Side-chain swaps in a minibinder against an SRPBCC family protein

The target, an SRPBCC family protein from Geobacteraceae, or possibly one domain of it: MLINTFQTLVHAQPATIWKILMDRVENPQNYLHGVESARIVERSAGGVVREMLWEGKRVRERILPEENENRVTHELLEHPIYEGRLITRLVPTSVQNPMAPVDLQIAVELERKSFKVEGLVSTEAELVADIENELQFLKARAEEMERG

The starting design, an 84-residue minibinder: NDEELDRLVDDMEEALLKYVEDEETKENIRKFMKAVKKFGKKLDEEARKKFLYALYDAVFFLVRQLIKIRRVFSFKEKKIEENQ

Modelled complex:
């Protein structure tokens, strides 16, 4: 199981960041490399199922936003390489100062569905690089929105 | 074993060559990875593993940085095109 947490400091209010996270649910093409199309195929109380065409392959996720917990969980229902989940969290850096930056985290709890020696370095490097870039896109969009 | 470690070296080479564009640099990578295989075979198994996994970490870091740069340029180009 690949378990890593990636994080960045975001100079925006939690509510602003939350709006950006909800935009990512509906419009992943603005945050993730390789998304060719995306749509919500199921909506239910407290969550959605999203289907994407990612680099020509189908990816399905159950996405559960939990605003009161400052958490969005993406459970992989169908993915060409991985199974497991990604968990996005907002961690305020100060309880007393609402203008303090927020620690935006993506926890990766993934496992390869099958082990293939060929391409291991590039496959895992792409996953990590894409998550790190996603954090920077989320940061940039939230900080831009905060400034007006 | 020797086959597993040789495949790890090949995988590192493949990843580097995928994200490097300069042909002279590519040739230097190929020469370097040949030397890595040759040097590794002079080591006992435990020393070879330590050496190759240390190299793996360095290659992984480098490839990750190259990917991040390339993907940032891709997003910037999309935004410019959309605004025109």
């Amino acid at each position: 199981m690949l378990i890593n947490t990636f994080q960045t400091l975001v100079h925006a209010q939690p509510a602003t960041i939350w709006k950006i996270l909800m935009d990512r649910v509906e419009n992943p093409q603005n945050y993730l490399h390789g998304v060719e199309s995306a749509r919500i195929v199921e909506r239910s109380a407290g969550g959605v199922v999203r289907e994407m065409l990612w680099e020509g392959k189908r990816v399905r996720e159950r996405i559960l936003p939990e605003e009161n917990e400052n958490r969005v969980t993406h459970e992989l229902l169908e993915h060409p390489i991985y199974e497991g989940r990604l968990i996005t969290r907002l961690v305020p850096t100060s309880v007393q100062n609402p203008m303090a930056p927020v620690d935006l985290q993506i926890a990766v709890e993934l496992e390869r569905k099958s082990f293939k020696v060929e391409g291991l370095v590039s496959t895992e490097a792409e996953l990590v690089a894409d998550i790190e870039n996603e954090l920077q896109f989320l940061k940039a969009r939230a900080e831009e929105m905060e400034r007006g | 074993n020797d086959e597993e470690l040789d495949r790890l070296v090949d995988d590192m080479e493949e990843a580097l060559l995928k994200y490097v564009e300069d042909e002279e640099t590519k040739e230097n990578i190929r020469k370097f990875m040949k030397a890595v295989k040759k040097f590794g075979k002079k080591l006992d198994e435990e020393a070879r593993k330590k050496f190759l996994y240390a190299l793996y970490d360095a290659v992984f870091f480098l490839v990750r940085q190259l990917i991040k740069i390339r993907r940032v340029f891709s997003f910037k180009e999309k935004k410019i095109e959309e605004n025109q």

The site lay mainly along the target's helical stretch from L120 to N133, with a neighboring patch around L32, H33 and F137. All structures and binding effects here were computed, and only experiments could confirm them.

From the binder's first helix, D11 and A15 rested on the target's V121, while K18 and Y19 engaged the target's E126. Along the binder's third helix, Y56, F60, V63, R64, I67 and K68 followed the target from V121 to N133. Beyond them, the binder's R71 bonded to the target's H33 and D130, and the binder's F75 lay on the neighboring patch. A script chose swaps in the binder, and each step was compared with the best version so far, the working design.

The first step, R7L+M12F+F60V, left computed binding about level. The binder's F12 settled against the target's V121, which methionine had only grazed, and L7 brushed the target's V117. The smaller V60 kept the target's E124 and A125 but traded V128 for V121, while the binder's K68 lost the target's A129 and N133. Gains and losses may have cancelled, and the starting design stayed in place.

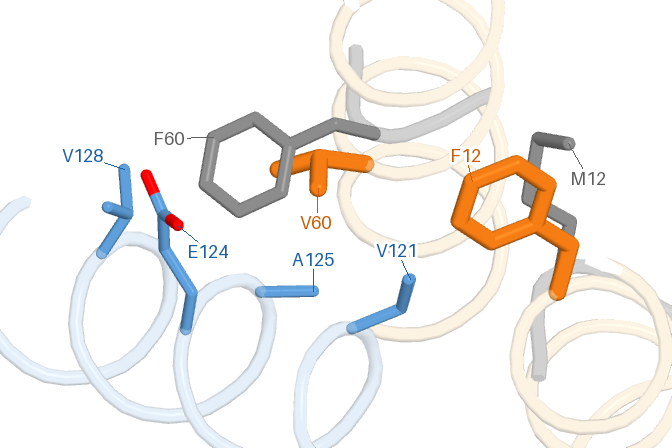
F60V and M12F beside the target's V121, E124, A125 and V128, with old side chains gray, new ones orange and target residues blue. Each close-up shows one of several predicted models, with close polar atoms joined by dashes; some don't hold up in repeat predictions, and the text doesn't count them.

With D11L+E14Y+V63L, computed binding went down. No reliable pose emerged, so only the old contacts offered clues. The binder's D11 had rested on the target's V121, E14 had skimmed G119, and V63 had sat on A125. A target alanine lets a partner helix approach closely, so a longer leucine may have been hard to fit, though the other swaps could also have been responsible.

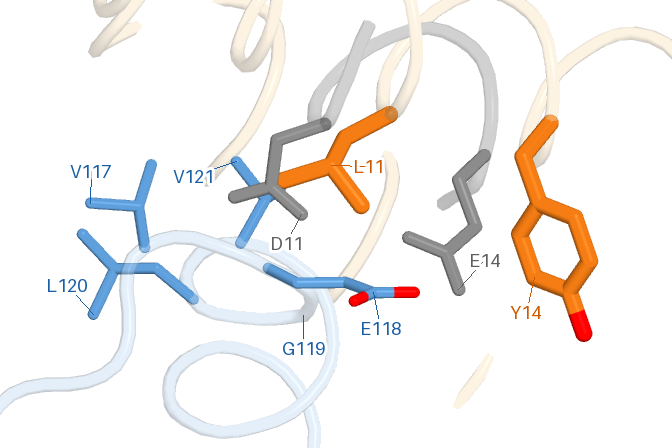
D11L and E14Y laid onto the earlier pose, near the target's V117 to V121.

R7W+D11W+I67M underperformed in silico, and its placement on the target was uncertain. The binder's R7 had had no lasting contact, but a bulky tryptophan now replaced D11 beside the target's V121. In the third helix, flexible methionine replaced the branched I67, which had covered the target's A125, E126 and A129. Crowding or a looser fit was plausible, but neither could be checked.

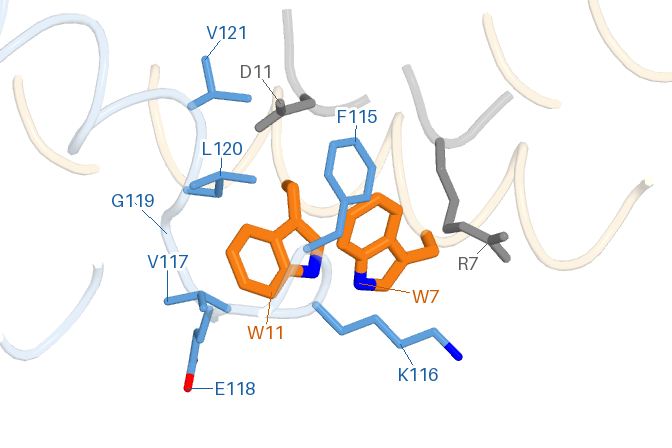
D11W and R7W with the target's F115 to V121.

Next came V63I+R64T+I80E, which fell behind in the prediction. The binder's R64 had lain across the target's V128 and A129 and formed a salt bridge with E132, a charge pairing threonine cannot make. I63 added bulk facing the target's A125, while the binder's position 80 had been clear of the interface. With no dependable pose, the cause remained open.

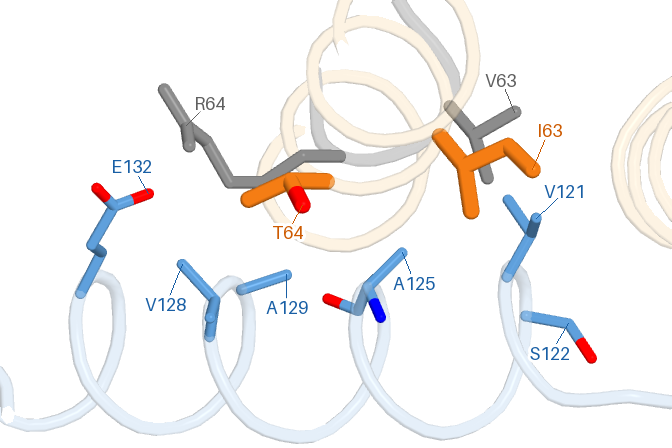
R64T and V63I laid onto the earlier pose, with target residues including A125, V128, A129 and E132.

A15Q+Y19K+K68N was expected to hurt binding. The model could not place this variant with confidence, and every swap had altered a contact residue. The binder's A15 had nestled against the target's V121 and S122, and Y19 had hydrogen-bonded to E126. The binder's K68 had reached along the target's A129 and N133 and paired with E132, for which a short, neutral asparagine was probably a poor substitute.

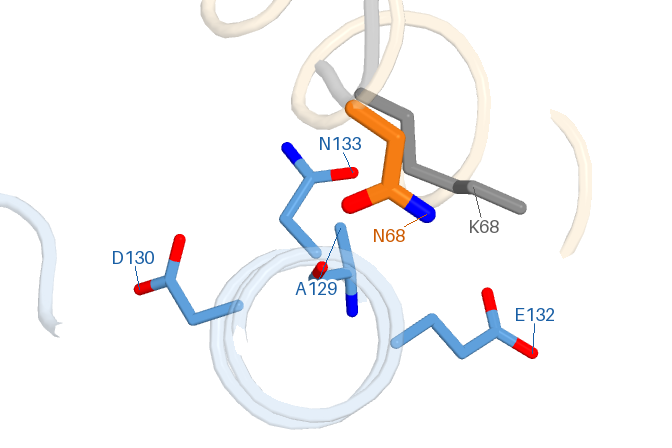
K68N laid onto the earlier pose, facing the target's A129, D130, E132 and N133.

Computed binding dropped with F60K+R64N+F75L, which also gave no trustworthy pose. The binder lost the ring that had covered the target's E124, A125 and V128, the arginine paired with E132, and the ring on L32, H33 and F137. Putting a charged lysine against a partly nonpolar surface may have been costly, but its effect could not be separated from the rest.

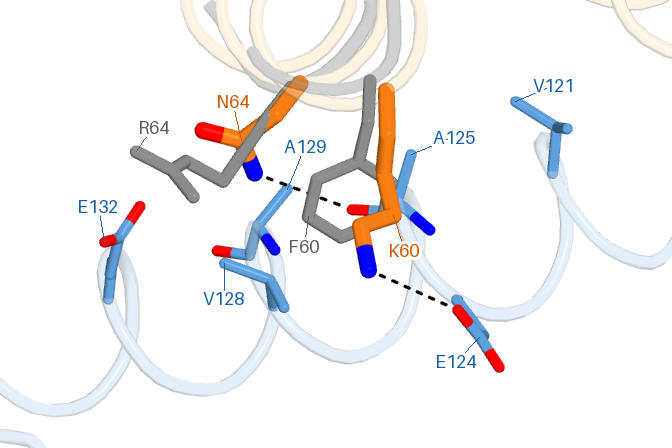
R64N and F60K with the target's V121, E124, A125, V128, A129 and E132.

R7A+L8F+E14D came out far ahead in the prediction and became the working design. The swapped residues, all in the first helix, explained little: A7 only brushed the target's V117, F8 made no lasting target contact, and D14 gave up a faint touch on G119. Farther away, the binder's R71 gained packing on the target's E126, and the binder's K78 hydrogen-bonded to the backbone of the target's V35. The binder may have seated itself differently, but no single swap could be credited.

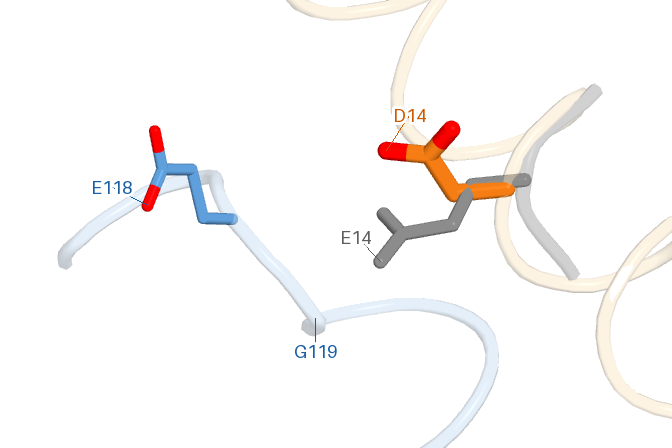
E14D near the target's E118 and G119.

On that background, M12A+I67V+R70K outperformed in silico and was carried forward. The binder's A12 grazed the target's V121 much as methionine had, and position 70 stayed off the interface. V67, a carbon smaller than isoleucine, let go of the target's A125 but kept E126 and A129. The binder's V72 gained the target's N133, while D11 lost its packing on V121 and K78 its bond to V35. Smaller side chains perhaps let the helices settle better, although the contacts gave no clear explanation.

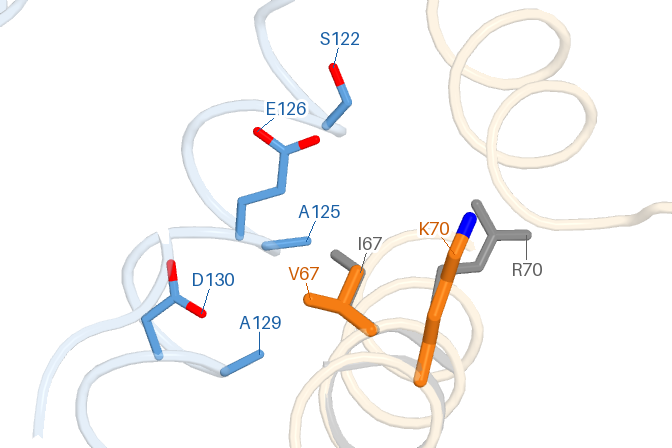
I67V and R70K with the target's S122, A125, E126, A129 and D130.

F60L+F75L+E82D sent computed binding down. The binder's L60 kept the target's E124 and A125 but no longer reached V128. In the working design, F75 had spread onto the target's N30 and Y31, and L75 retained only L32, H33 and F137. The binder's D82 made just a glancing contact with the target's N30. Leucine preserved the greasy character at both sites but covered less than the flat rings, a plausible source of the loss.

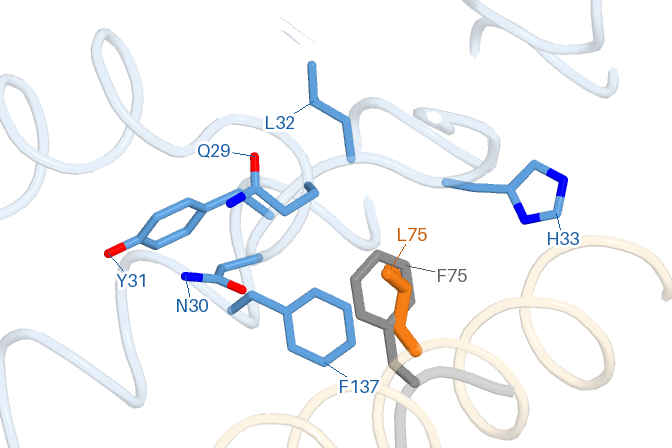
F75L with the target's Q29 to H33 and F137.

For A15I+V59T+E82Q, computed binding fell sharply, and no reliable pose was found. Isoleucine put a branched side chain where the binder's small A15 had met the target's V121 and S122. Threonine made the binder's position 59 more polar at the fringe of the target's V121, while position 82 had had no stable contact. Crowding at position 15 was a reasonable suspicion, though unproven.

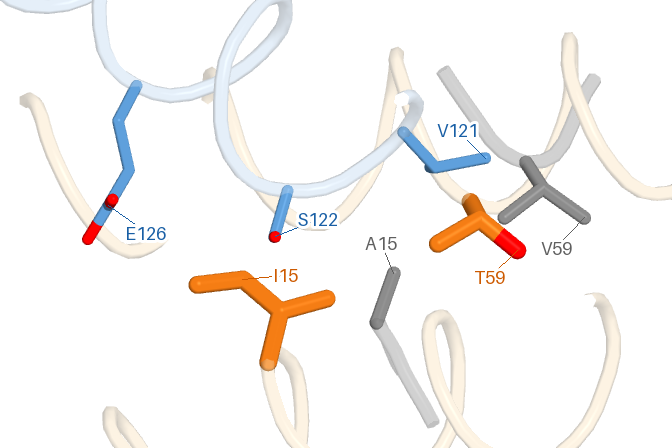
A15I and V59T near the target's V121, S122 and E126.

R64H+V72L+F75Y finished far behind in the prediction. The binder's H64 still lay on the target's V128 and A129, with a hydrogen bond to E132 in place of the salt bridge. L72 lost the target's N133, as did the binder's K68, and Y75 kept only F137 from the patch phenylalanine had covered. The binder's V59 gained the target's V121, but D11 slipped off L120. The combined retreat from the target's N133 and the adjoining patch may have been what mattered.

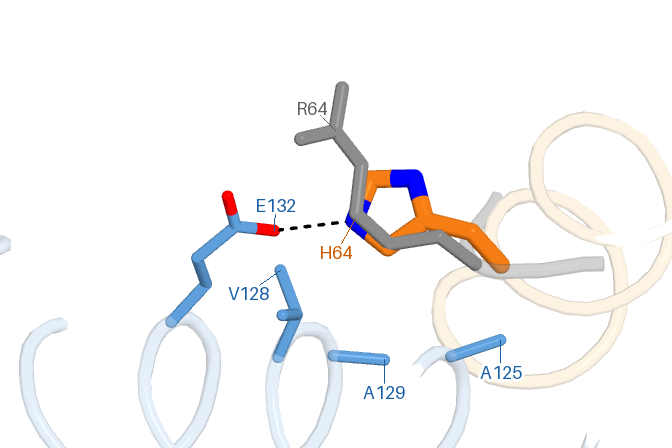
R64H with the target's A125, V128, A129 and E132.

A12G+F75L+E82M was expected to hurt binding badly, and its pose was unresolved. Leucine again replaced the binder's ring on the target's N30 to H33 and F137. The binder's positions 12 and 82 had contributed little direct contact, but glycine tends to destabilize helices, so G12 may have weakened the binder itself.

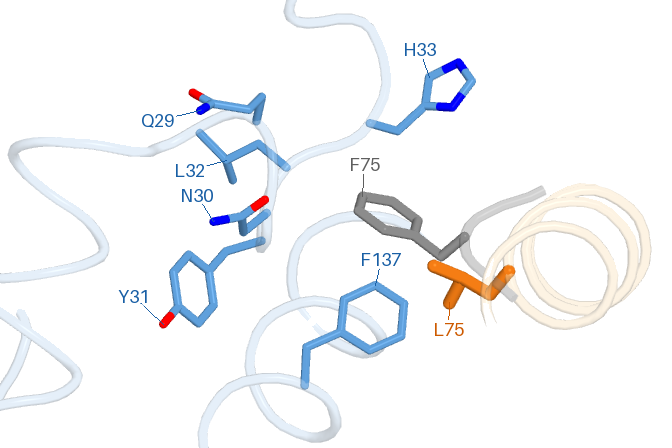
F75L laid onto the earlier pose, with the target's Q29 to H33 and F137.

A7E+F75Y+K79L made little difference in silico, so the working design stood. The binder's E7 brushed the target's V117 as alanine had. Y75 left the target's N30 to H33 for N133 and F137, and the binder's V72 lost N133. Meanwhile, the binder's L79 added a nonpolar contact with the target's F137, and E82 formed a salt bridge with the target's R141. These gains may have compensated, and tyrosine at 75 evidently did not always bring a predicted loss.

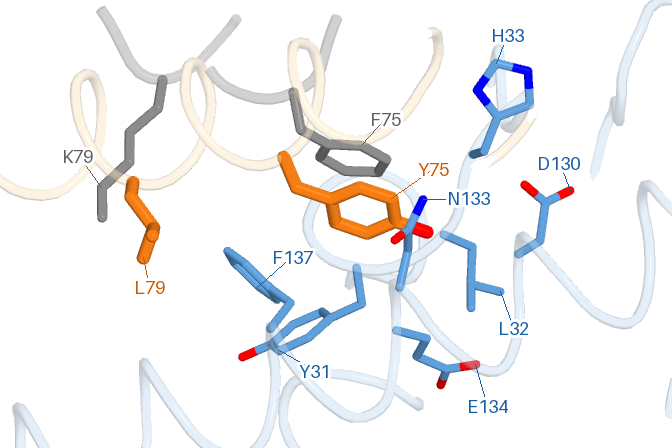
F75Y and K79L with target residues including H33, N133 and F137.

With M33F+Y53L+R64T, computed binding went up, and this became the working design. The binder's positions 33 and 53, in the second and third helices, had no lasting target contact before or after, so any effect was presumably through its own packing. T64 gave up the salt bridge to the target's E132 but stayed on V128 and A129, and the binder's F75 gained the target's Q29. R64T had earlier appeared in a losing combination, yet here the bridge proved dispensable, perhaps because the binder's K68 still paired with the same glutamate.

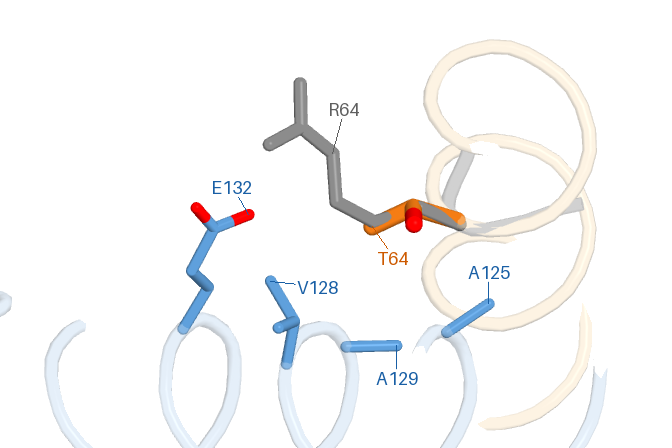
R64T with the target's A125, V128, A129 and E132.

A15Q+Y56R+V63A underperformed by a wide margin in silico. The binder's Q15 kept its packing and added hydrogen bonds to the target's S122, as did the binder's K18 and Y19. However, R56 now only skimmed the target's V121, and A63 barely reached A125. The binder's D11 also lost its packing on the target's L120 and its hydrogen bonds to the backbone of L120 and V121. The new polar contacts apparently could not replace that close fit.

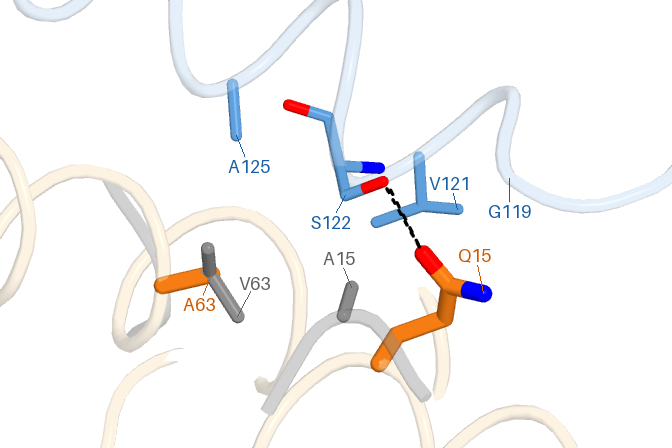
A15Q and V63A with the target's G119, V121, S122 and A125.

A15Y+K68G+R71F brought a large drop in computed binding and left no credible pose. A big ring replaced the binder's alanine against the target's V121 and S122. Glycine removed the binder's salt bridge to the target's E132, and phenylalanine could reproduce neither R71's bridge to D130 nor its hydrogen bond to H33. Both crowding and the loss of positive charge facing an acidic surface could have contributed.

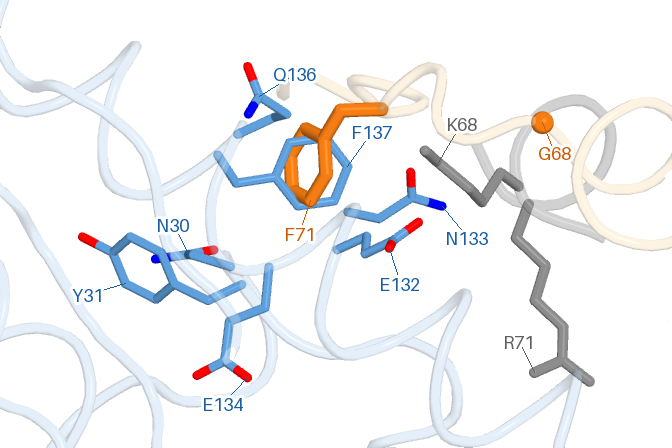
R71F and K68G laid onto the earlier pose, with target residues including E132, N133 and F137.

The best design overall was the one produced by the M33F+Y53L+R64T step, carrying R7A+L8F+M12A+E14D+M33F+Y53L+R64T+I67V+R70K. It came out far ahead of the start in the prediction, with a confidently modelled interface.

Its sequence: NDEELDAFVDDAEDALLKYVEDEETKENIRKFFKAVKKFGKKLDEEARKKFLLALYDAVFFLVTQLVKIKRVFSFKEKKIEENQ

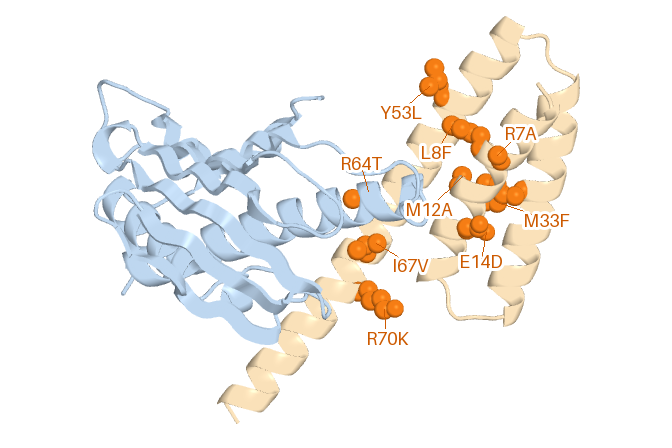
The whole final complex, with the target pale blue, the binder pale orange and side chains that differ from the start as orange spheres.

The predictions favored a close, largely nonpolar fit along the target's V121, A125, V128 and A129. On the binder, that meant a small alanine at 15, aromatic Y56 and F60, and compact, branched V63, T64 and V67, although valine at 60 was tolerated in one combination. Around this strip, they favored the binder's D11 bonding to the backbone of the target's L120 and V121, K18 and Y19 meeting E126, and long, positive K68 and R71 meeting E132 and D130. At the far end, the binder's V72 rested on the target's N133, and F75 covered Q29 to Y31 and F137.

The predictions disfavored combinations that enlarged the binder's A15, resized V63, put large nonpolar groups at 11, removed the charge at 68 or 71, or shrank F75 to leucine. Because swaps always came in groups, these were patterns rather than isolated effects. The favored designs kept those positions intact while changing residues around them, including some that never held the target directly.